User: The target is a STAS/SEC14 domain-containing protein from Cytophagales.

Target sequence: MKSLHHESNLEVTHLLKPNILYCNWIGPQTTEGIKQSGAVILDLQVRHAFRKILNDNTQVVGPWHLAARWTADEWFPAMVNAGMTHFAWVLSPNVFAETSAKRALPTGDVVTTFKSYDDAFAWLTDKP

Starting antibody Fv, numbered sequentially along each chain: VH: QVQLVQSGAEVKKPGASVKVSCKASGYTFDIYFIHWVRQAPGQGLEYMGWISPAFGIANYAQKFQGRVTMTRDTSISTVYMEVRRLRSDDTAVYYCATIGPDLDVWGQGTLVTVSS VL: DIVMTQSPSSLSASVGDRVTITCRASQNIDDYLHWYQHEPGKAPKLLIYAATNLEGGVTSRFSGSGSGTDFTLTISTLQPEDFATYYCLQYDTSPDTFGGGTKVDIK

Co-folded model of the target and the binder:
């Protein structure tokens, strides 16, 4: 695996063999931080042409619902336009972070939520 | 046809600011990030950063953080790059570009000359 | 930042020569590397994308090879229009970084 981005709130890793972009979010997230980090992920998506993303929120704490509509209405459509076909979302065990993620779900079937990394990974590796 | 058309050459004094425009046409403006690259006389290409036209969010190479601001106006498919507190070593040709496997298009370049 | 070490910085060659230019990355960048041709007064032109793929409309005299940290651009038979400066660009890890360039001059 290869690190593509490393900041205090987000680590992005290319899982080379399954060709998956792994996004590991860490700690509390601010609205501005989510938007900035989201733009970084989109840049990587556009330039590396990934199709499968594993988004890990297991280390996210606290609410981030103020960014939920932007995530659903702006970020996800941009990622789909950039070639994303499958997004596996591992939800936080923190109730407020989990609730924020559920408010951020886009319409359609591109996103599937999971309780564990292993289930999310297995689901993505079964995709083309 | 896909194009990036930049504003014309500028002459500035040290301490001033310059704002260069880059107008996109022939593709969906929101999809591709606009990157800025400069070349000082006798020097190589130097990467400055990018702006997401979809989000209006920019990311700057560390050298330019704090002096460069990138913005966009989606209604006219245009991005802007502003350099503040100009120094003589900011004299360069400034390029906007899409950079990536699907689309790689460069503007014609904008010469900014900083002289006293 | 990823440092791209490009060599040579300049060379002189004659029409018909075979030219090779190298870039070395300070860490593994897989194949996330472009090669550009740049003439003064013009915009840079993409020649090779993703280390080895010839851009559409670019003459097959250009080829790219390598992956990981070591990359090579080859011009098989130098032509008058090939006298320019050549740059590698890595786009694997932010920020993007260019090599220092290789100026190819007529002998």
């Amino acid at each position: 695996m290869k690190s593509l981005h490393h900041e205090s709130n987000l680590e992005v890793t290319h899982l080379l063999k399954p060709n998956i972009l792994y996004c590991n979010w860490i700690g509390p997230q601010t609205t501005e931080g989510i938007k900035q980090s989201g733009a970084v992920i989109l840049d990587l998506q556009v330039r590396h042409a990934f199709r499968k993303i594993l988004n890990d929120n297991t280390q996210v704490v606290g609410p981030w619902h103020l960014a939920a509509r932007w995530t659903a209405d702006e970020w996800f459509p941009a990622m789909v336009n950039a070639g994303m076909t499958h997004f596996a979302w591992v939800l936080s065990p923190n109730v407020f972070a989990e609730t924020s993620a559920k408010r951020a779900l886009p319409t359609g079937d591109v996103v599937t939520t999971f309780k564990s990394y292993d289930d999310a990974f297995a689901w993505l590796t079964d995709k083309p | 046809q896909v194009q990036l058309v930049q504003s014309g050459a500028e002459v500035k004094k040290p301490g001033a600011s310059v704002k260069v425009s880059c107008k996109a046409s022939g593709y969906t403006f929101d999809i591709y990030f606009i990157h800025w690259v400069r070349q000082a006389p006798g020097q190589g290409l130097e990467y400055m950063g990018w702006i997401s036209p979809a989000f209006g969010i920019a990311n700057y190479a560390q050298k330019f953080q704090g002096r460069v601001t990138m913005t966009r106006d989606t209604s006219i498919s245009t991005v802007y790059m502003e350099v503040r507190r100009l120094r003589s070593d900011d004299t360069a040709v400034y390029y906007c570009a899409t950079i990536g496997p699907d689309l790689d298009v460069w503007g014609q370049g904008t010469l900014v000359t900083v002289s006293s | 930042d990823i440092v791209m070490t490009q060599s040579p910085s300049s060379l002189s060659a004659s029409v018909g020569d075979r030219v090779t230019i190298t870039c070395r990355a300070s860490q593994n960048i897989d194949d996330y590397l472009h090669w550009y041709q740049h003439e003064p007064g013009k915009a840079p032109k993409l020649l090779i994308y993703a280390a080895t793929n010839l851009e559409g409309g670019v003459t097959s005299r250009f080829s790219g090879s390598g992956s990981g940290t070591d990359f090579t651009l080859t011009i098989s038979t130098l032509q008058p229009e090939d006298f320019a400066t050549y740059y590698c660009l890595q786009y694997d890890t932010s920020p993007d970084t260019f090599g220092g360039g290789t100026k190819v001059d007529i002998k």

Advisor: All structures and effects here are computational, so a prediction rather than an experiment decides each outcome.

User: The first mutant is heavy-chain F55L. In CDR-H2, F55 packs against the target's A39, L42, W70, E74, W75 and A78. Would it be a stronger or a weaker candidate for binding?

Advisor: Stronger, the predictions suggest, so it becomes the template. L55 keeps those contacts except A78, while heavy-chain F33 now reaches target V46 and heavy-chain I57 reaches target W70. Leucine probably suits this largely hydrophobic patch while letting its neighbours settle closer.

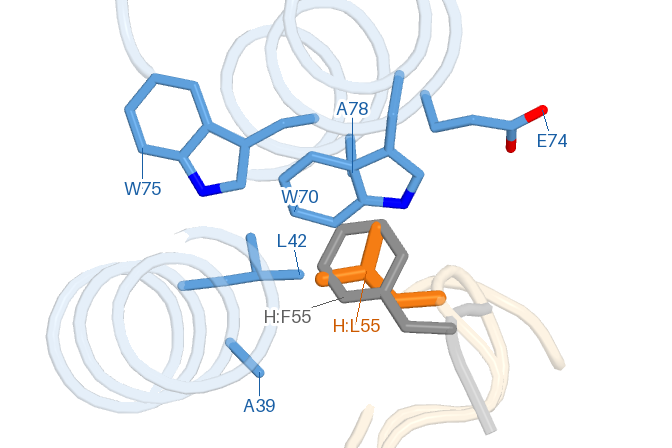
Heavy-chain F55L beside target A39, L42, W70, E74, W75 and A78, with the old side chain gray, the new one orange and target residues blue. Here and below, any dashes link polar atoms that lie close in one sampled model; the text follows the consensus of the predictions, so the two can differ.

User: Next are heavy-chain F33L and H35N, in CDR-H1. F33 rests on target L42, D43 and V46, while H35 only grazes D43 and R47. Is this mutant worth pursuing?

Advisor: No, it is predicted to bind worse. L33 holds only target D43, and N35 just brushes R47. Lost hydrophobic packing on L42 and V46 is a plausible cause, though either replacement could be responsible.

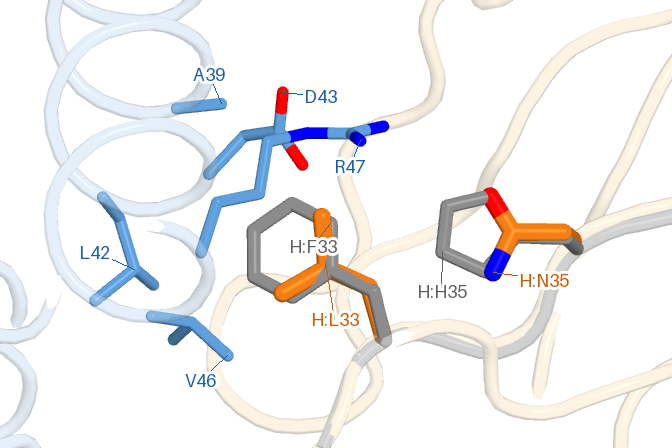
Heavy-chain F33L and H35N with target A39, L42, D43, V46 and R47.

User: Heavy-chain D30, in CDR-H1, has no consistent contact with the target. Does D30T leave predicted affinity intact?

Advisor: Yes, it is essentially unchanged, and the template stays. T30 makes no lasting contact either, so the charge here seems to matter little.

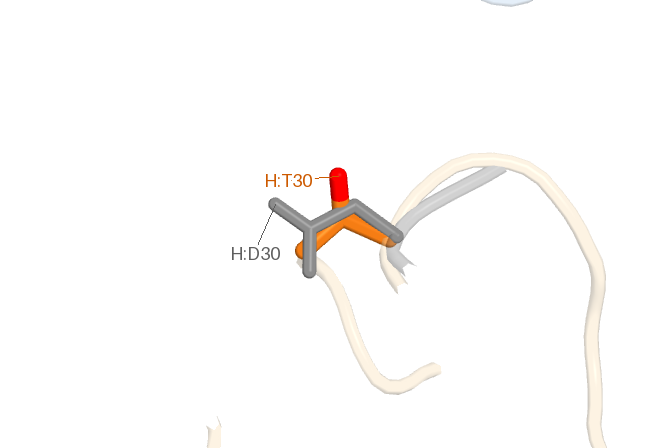
Heavy-chain D30T, with no target residue close enough to draw.

User: Take heavy-chain I31M with light-chain Y32E. I31 skims target V46 and N81, and Y32, in CDR-L1, lies against target L4 and H48. Stronger or weaker?

Advisor: Weaker, according to the model. M31 stays marginal, E32 only brushes target K2 and H48, and heavy-chain F33 loses target V46. A carboxylate is probably a poor substitute for the ring's packing surface, but the methionine may contribute too.

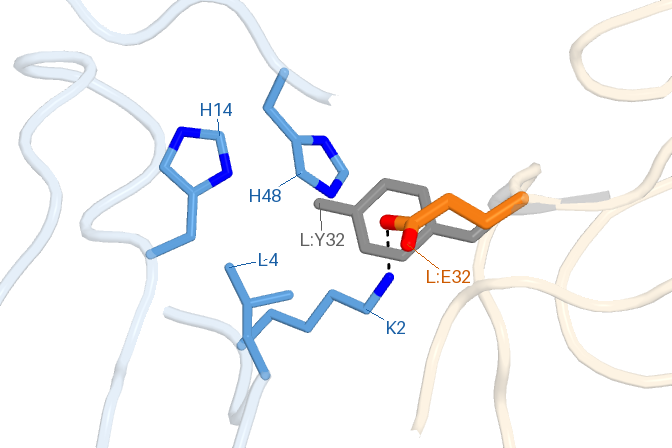
Light-chain Y32E with target K2, L4, H14 and H48.

User: What about heavy-chain I31G alone, at that same light contact with target V46 and N81? Is it worth pursuing?

Advisor: No, computed binding is worse. G31 remains at the fringe of the same residues, and heavy-chain P101 even gains packing on target R47, so the contacts don't explain the drop. Glycine may loosen CDR-H1.

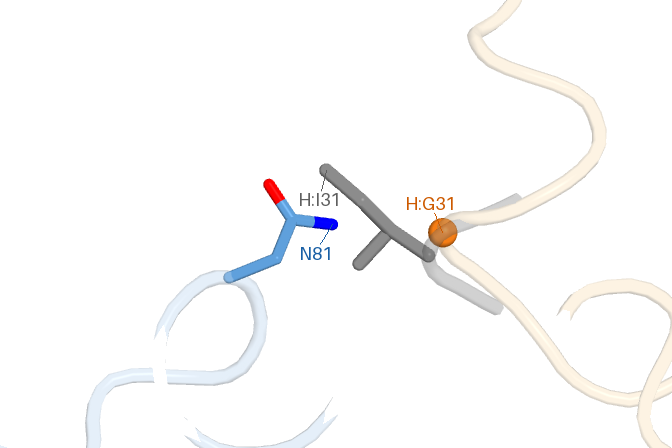
Heavy-chain I31G near target N81.

User: Heavy-chain L55 sits against target A39, L42, W70, E74 and W75. Does L55W preserve the modelled affinity?

Advisor: No, it drops. W55 keeps those partners and adds A78. Heavy-chain W50 gains a hydrogen bond to target D43, and packing on target K2 passes from light-chain D30 to D92. However, heavy-chain F33 loses target V46 and heavy-chain I57 loses target W70, the very contacts that arrived with leucine. A bulky ring may hold these neighbours away.

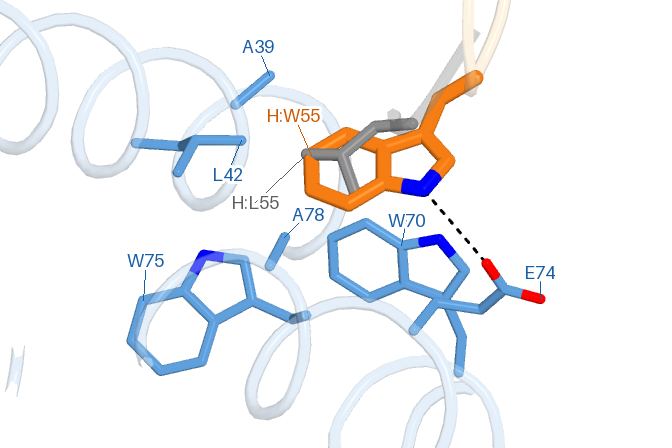
Heavy-chain L55W among target A39, L42, W70, E74, W75 and A78.

User: Now heavy-chain P53T, in CDR-H2, and P101R, in CDR-H3. Neither proline touches the target consistently. Is this a stronger or a weaker candidate?

Advisor: Stronger, by prediction, and both replacements join the template. Neither new residue makes a stable contact, so the interface offers no direct explanation. Removing a proline could let either loop relax, but the two effects can't be separated.

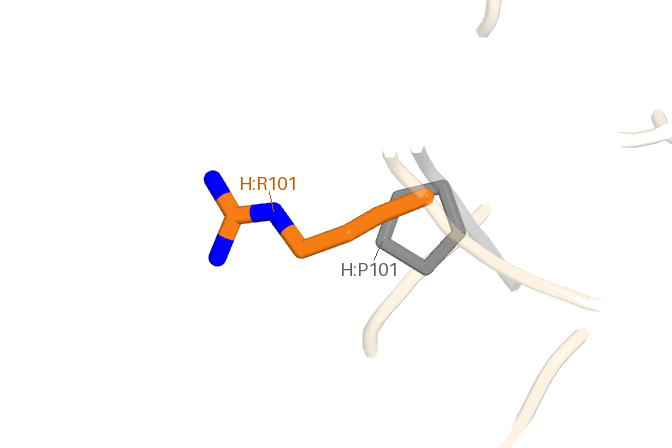
Heavy-chain P101R, with no target residue near enough to show.

User: The next mutant pairs heavy-chain D104N with light-chain Y32L. D104, in CDR-H3, stays clear of the target, while Y32 packs against target L4 and H48. Worth pursuing?

Advisor: Yes, it is expected to bind better, and it becomes the template. N104 has no steady partner, while L32 lies against target R47 and H48. Light-chain Y91 trades its packing on those residues for a backbone hydrogen bond to R47, and light-chain D92 gains backbone and side-chain hydrogen bonds to H48. A smaller nonpolar residue may make room for these bonds, although D104N could share the credit.

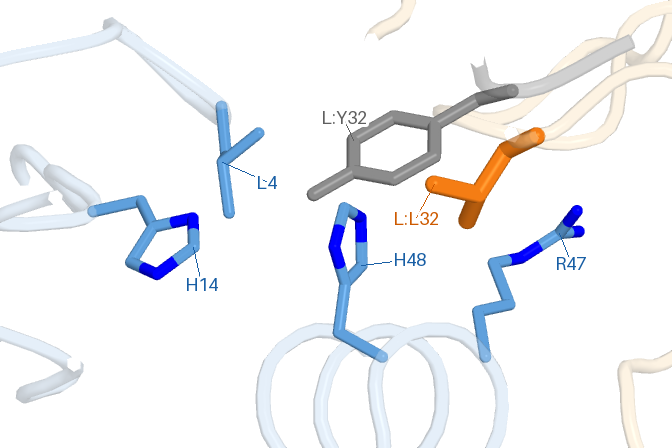
Light-chain Y32L with target L4, H14, R47 and H48.

User: Heavy-chain F33 covers target L42, D43 and V46. Does predicted affinity hold up with F33H?

Advisor: No, it falls. H33 keeps L42 and D43 but misses V46, which the earlier leucine also lost. This stretch of target helix appears to favor a large hydrophobic ring over a smaller, polar one.

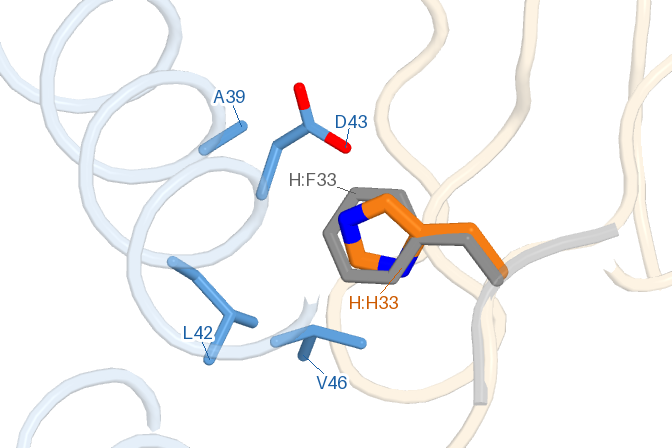
Heavy-chain F33H beside target A39, L42, D43 and V46.

User: Consider light-chain L32E and S94K. L32 contacts target R47 and H48, and S94, in CDR-L3, lightly touches target D43 and R47. Stronger or weaker?

Advisor: Much weaker, the model indicates. E32 keeps only H48, and K94 merely grazes target V40 and D43. Light-chain D92 loses its side-chain hydrogen bond to H48, and light-chain T93 comes off target L4. Despite opposite charges nearby, neither new residue forms a salt bridge, so they may be giving up water for little return. Both mutants with light-chain E32 fare poorly, though neither isolates it.

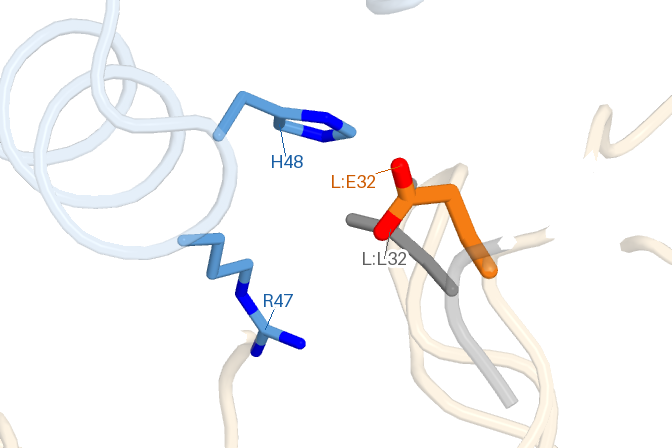
Light-chain L32E with target R47 and H48.

User: Is heavy-chain L55R worth pursuing, given that the leucine contacts target A39, L42, W70, E74 and W75?

Advisor: No, predicted binding is far worse. The complex has no reliable modelled arrangement, so new contacts can't be described. A long, charged side chain presumably suits this mostly nonpolar patch badly, even with E74 close by.

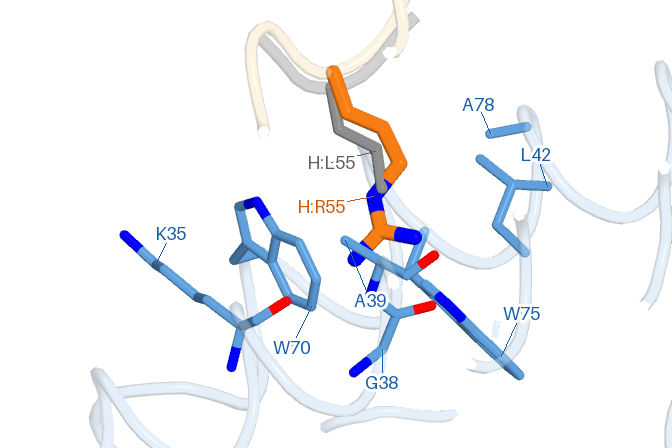
Heavy-chain L55R laid onto the template's pose, with target K35, G38, A39, L42, W70, W75 and A78.

User: In CDR-H2, heavy-chain I57 leans on target K35 and A39, and heavy-chain A58 forms a backbone hydrogen bond to target Q36. Do I57F and A58V together leave computed affinity intact?

Advisor: No, it falls sharply. F57 adds Q36 to its packing, but V58 loses the hydrogen bond and heavy-chain W50 loses target V40. Extra bulk at either position may shift the loop against the helix.

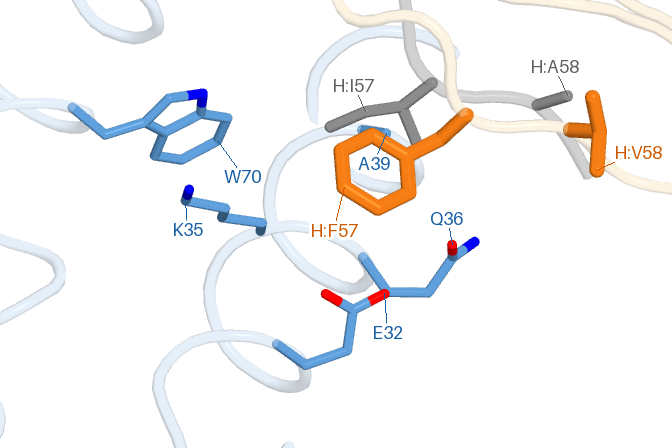
Heavy-chain I57F and A58V with target E32, K35, Q36, A39 and W70.

User: Next is heavy-chain L55F with light-chain Y91P. L55 occupies the patch around target W70 and W75, and the backbone of Y91 hydrogen-bonds to target R47. Stronger or weaker?

Advisor: Weaker, as modelled. F55 touches the same residues as leucine, while P91 packs on R47 without the hydrogen bond. New contacts from heavy-chain Y32 to target V46, heavy-chain H35 to R47 and light-chain D92 to target H48 don't compensate. Phenylalanine already trailed leucine at heavy-chain 55, and proline may also constrain CDR-L3.

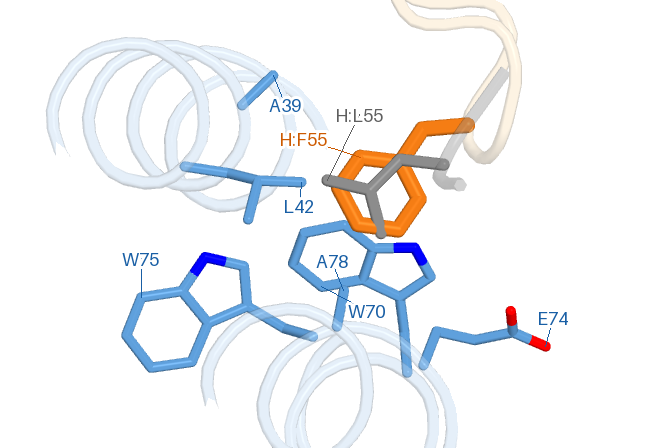
Heavy-chain L55F among target A39, L42, W70, E74, W75 and A78.

User: Heavy-chain H35 makes only a glancing contact with target R47. Is H35S worth pursuing?

Advisor: No, it is expected to bind worse. S35 is just as marginal, but its surroundings change. Heavy-chain F33 leaves target L42 and D43 for R47, and heavy-chain W50 loses its hydrogen bond to D43. Heavy-chain Y32 gains packing on target V46, and heavy-chain Y47 a hydrogen bond to R47. The histidine probably helps position F33 and W50.

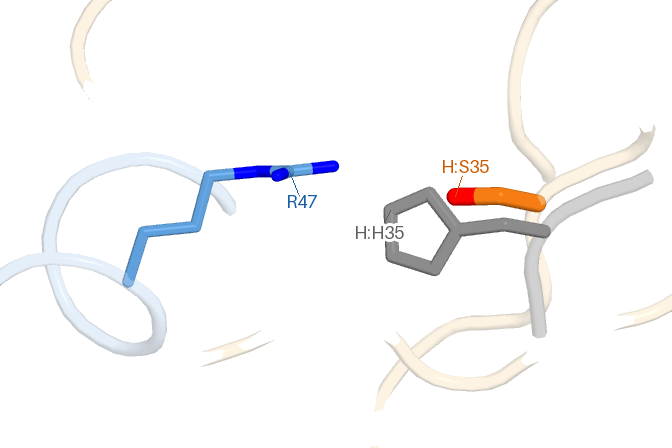
Heavy-chain H35S near target R47.

User: Take light-chain Y91F and D92L. Y91 bonds through its backbone to target R47, while D92 has a salt bridge to target K2 and hydrogen bonds to H48. Is predicted affinity intact?

Advisor: Yes, it is about the same, so the template stays. The backbone bonds to R47 and H48 survive, and L92 exchanges the aspartate's polar side-chain contacts for packing on target K2 and L4. Light-chain T93 switches from packing on L4 to bonding with its backbone, and light-chain L32 loses R47. The gains and losses seem to cancel.

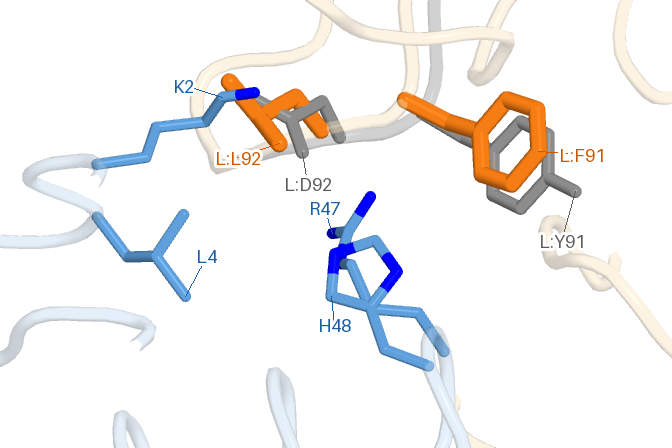
Light-chain D92L and Y91F with target K2, L4, R47 and H48.

User: Which design is best overall?

Advisor: The template carrying heavy-chain P53T, F55L, P101R and D104N with light-chain Y32L. It is predicted to bind far better than the start, with a confidently modelled interface.

Final sequence: VH: QVQLVQSGAEVKKPGASVKVSCKASGYTFDIYFIHWVRQAPGQGLEYMGWISTALGIANYAQKFQGRVTMTRDTSISTVYMEVRRLRSDDTAVYYCATIGRDLNVWGQGTLVTVSS VL: DIVMTQSPSSLSASVGDRVTITCRASQNIDDLLHWYQHEPGKAPKLLIYAATNLEGGVTSRFSGSGSGTDFTLTISTLQPEDFATYYCLQYDTSPDTFGGGTKVDIK

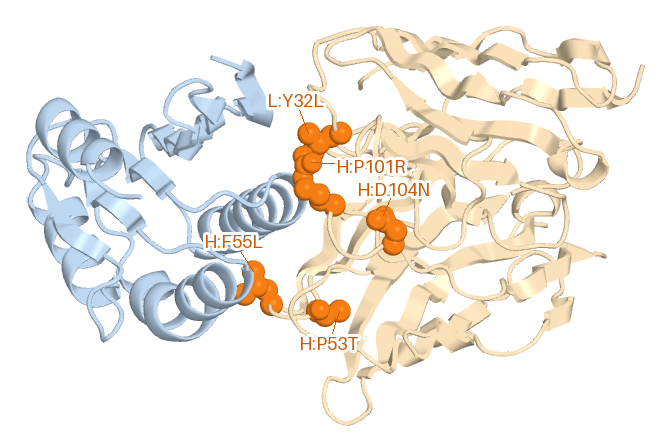
The final complex, with the target pale blue, the binder pale orange and side chains that differ from the start as orange spheres.

User: What does this target want from a binder?

Advisor: The predictions favor closely fitted hydrophobic packing on its helices. Heavy-chain 55 does best with leucine against target A39, L42, W70 and W75; aromatic rings do worse and arginine far worse. Heavy-chain 33 favors phenylalanine across target L42, D43 and V46. Heavy-chain W50 packs on target A39 and V40 and hydrogen-bonds to D43, while heavy-chain I57 and A58 hold target K35, A39 and Q36.

On the light chain, the predictions favor leucine at 32 against target R47 and H48, with backbone hydrogen bonds from 91 and 92, whose side chains have some latitude. Light-chain D30 and D92 form salt bridges with target K2, and light-chain D96 with R47, though the D92 bridge appears replaceable.

The predictions argue against shrinking heavy-chain I31 or H35, however faint their contacts. From paired replacements, they also caution against enlarging heavy-chain 57 and 58 together, proline at light-chain 91, and charges at light-chain 32 and 94. Heavy-chain T53, R101 and N104 are worth keeping, though their individual contributions remain unknown.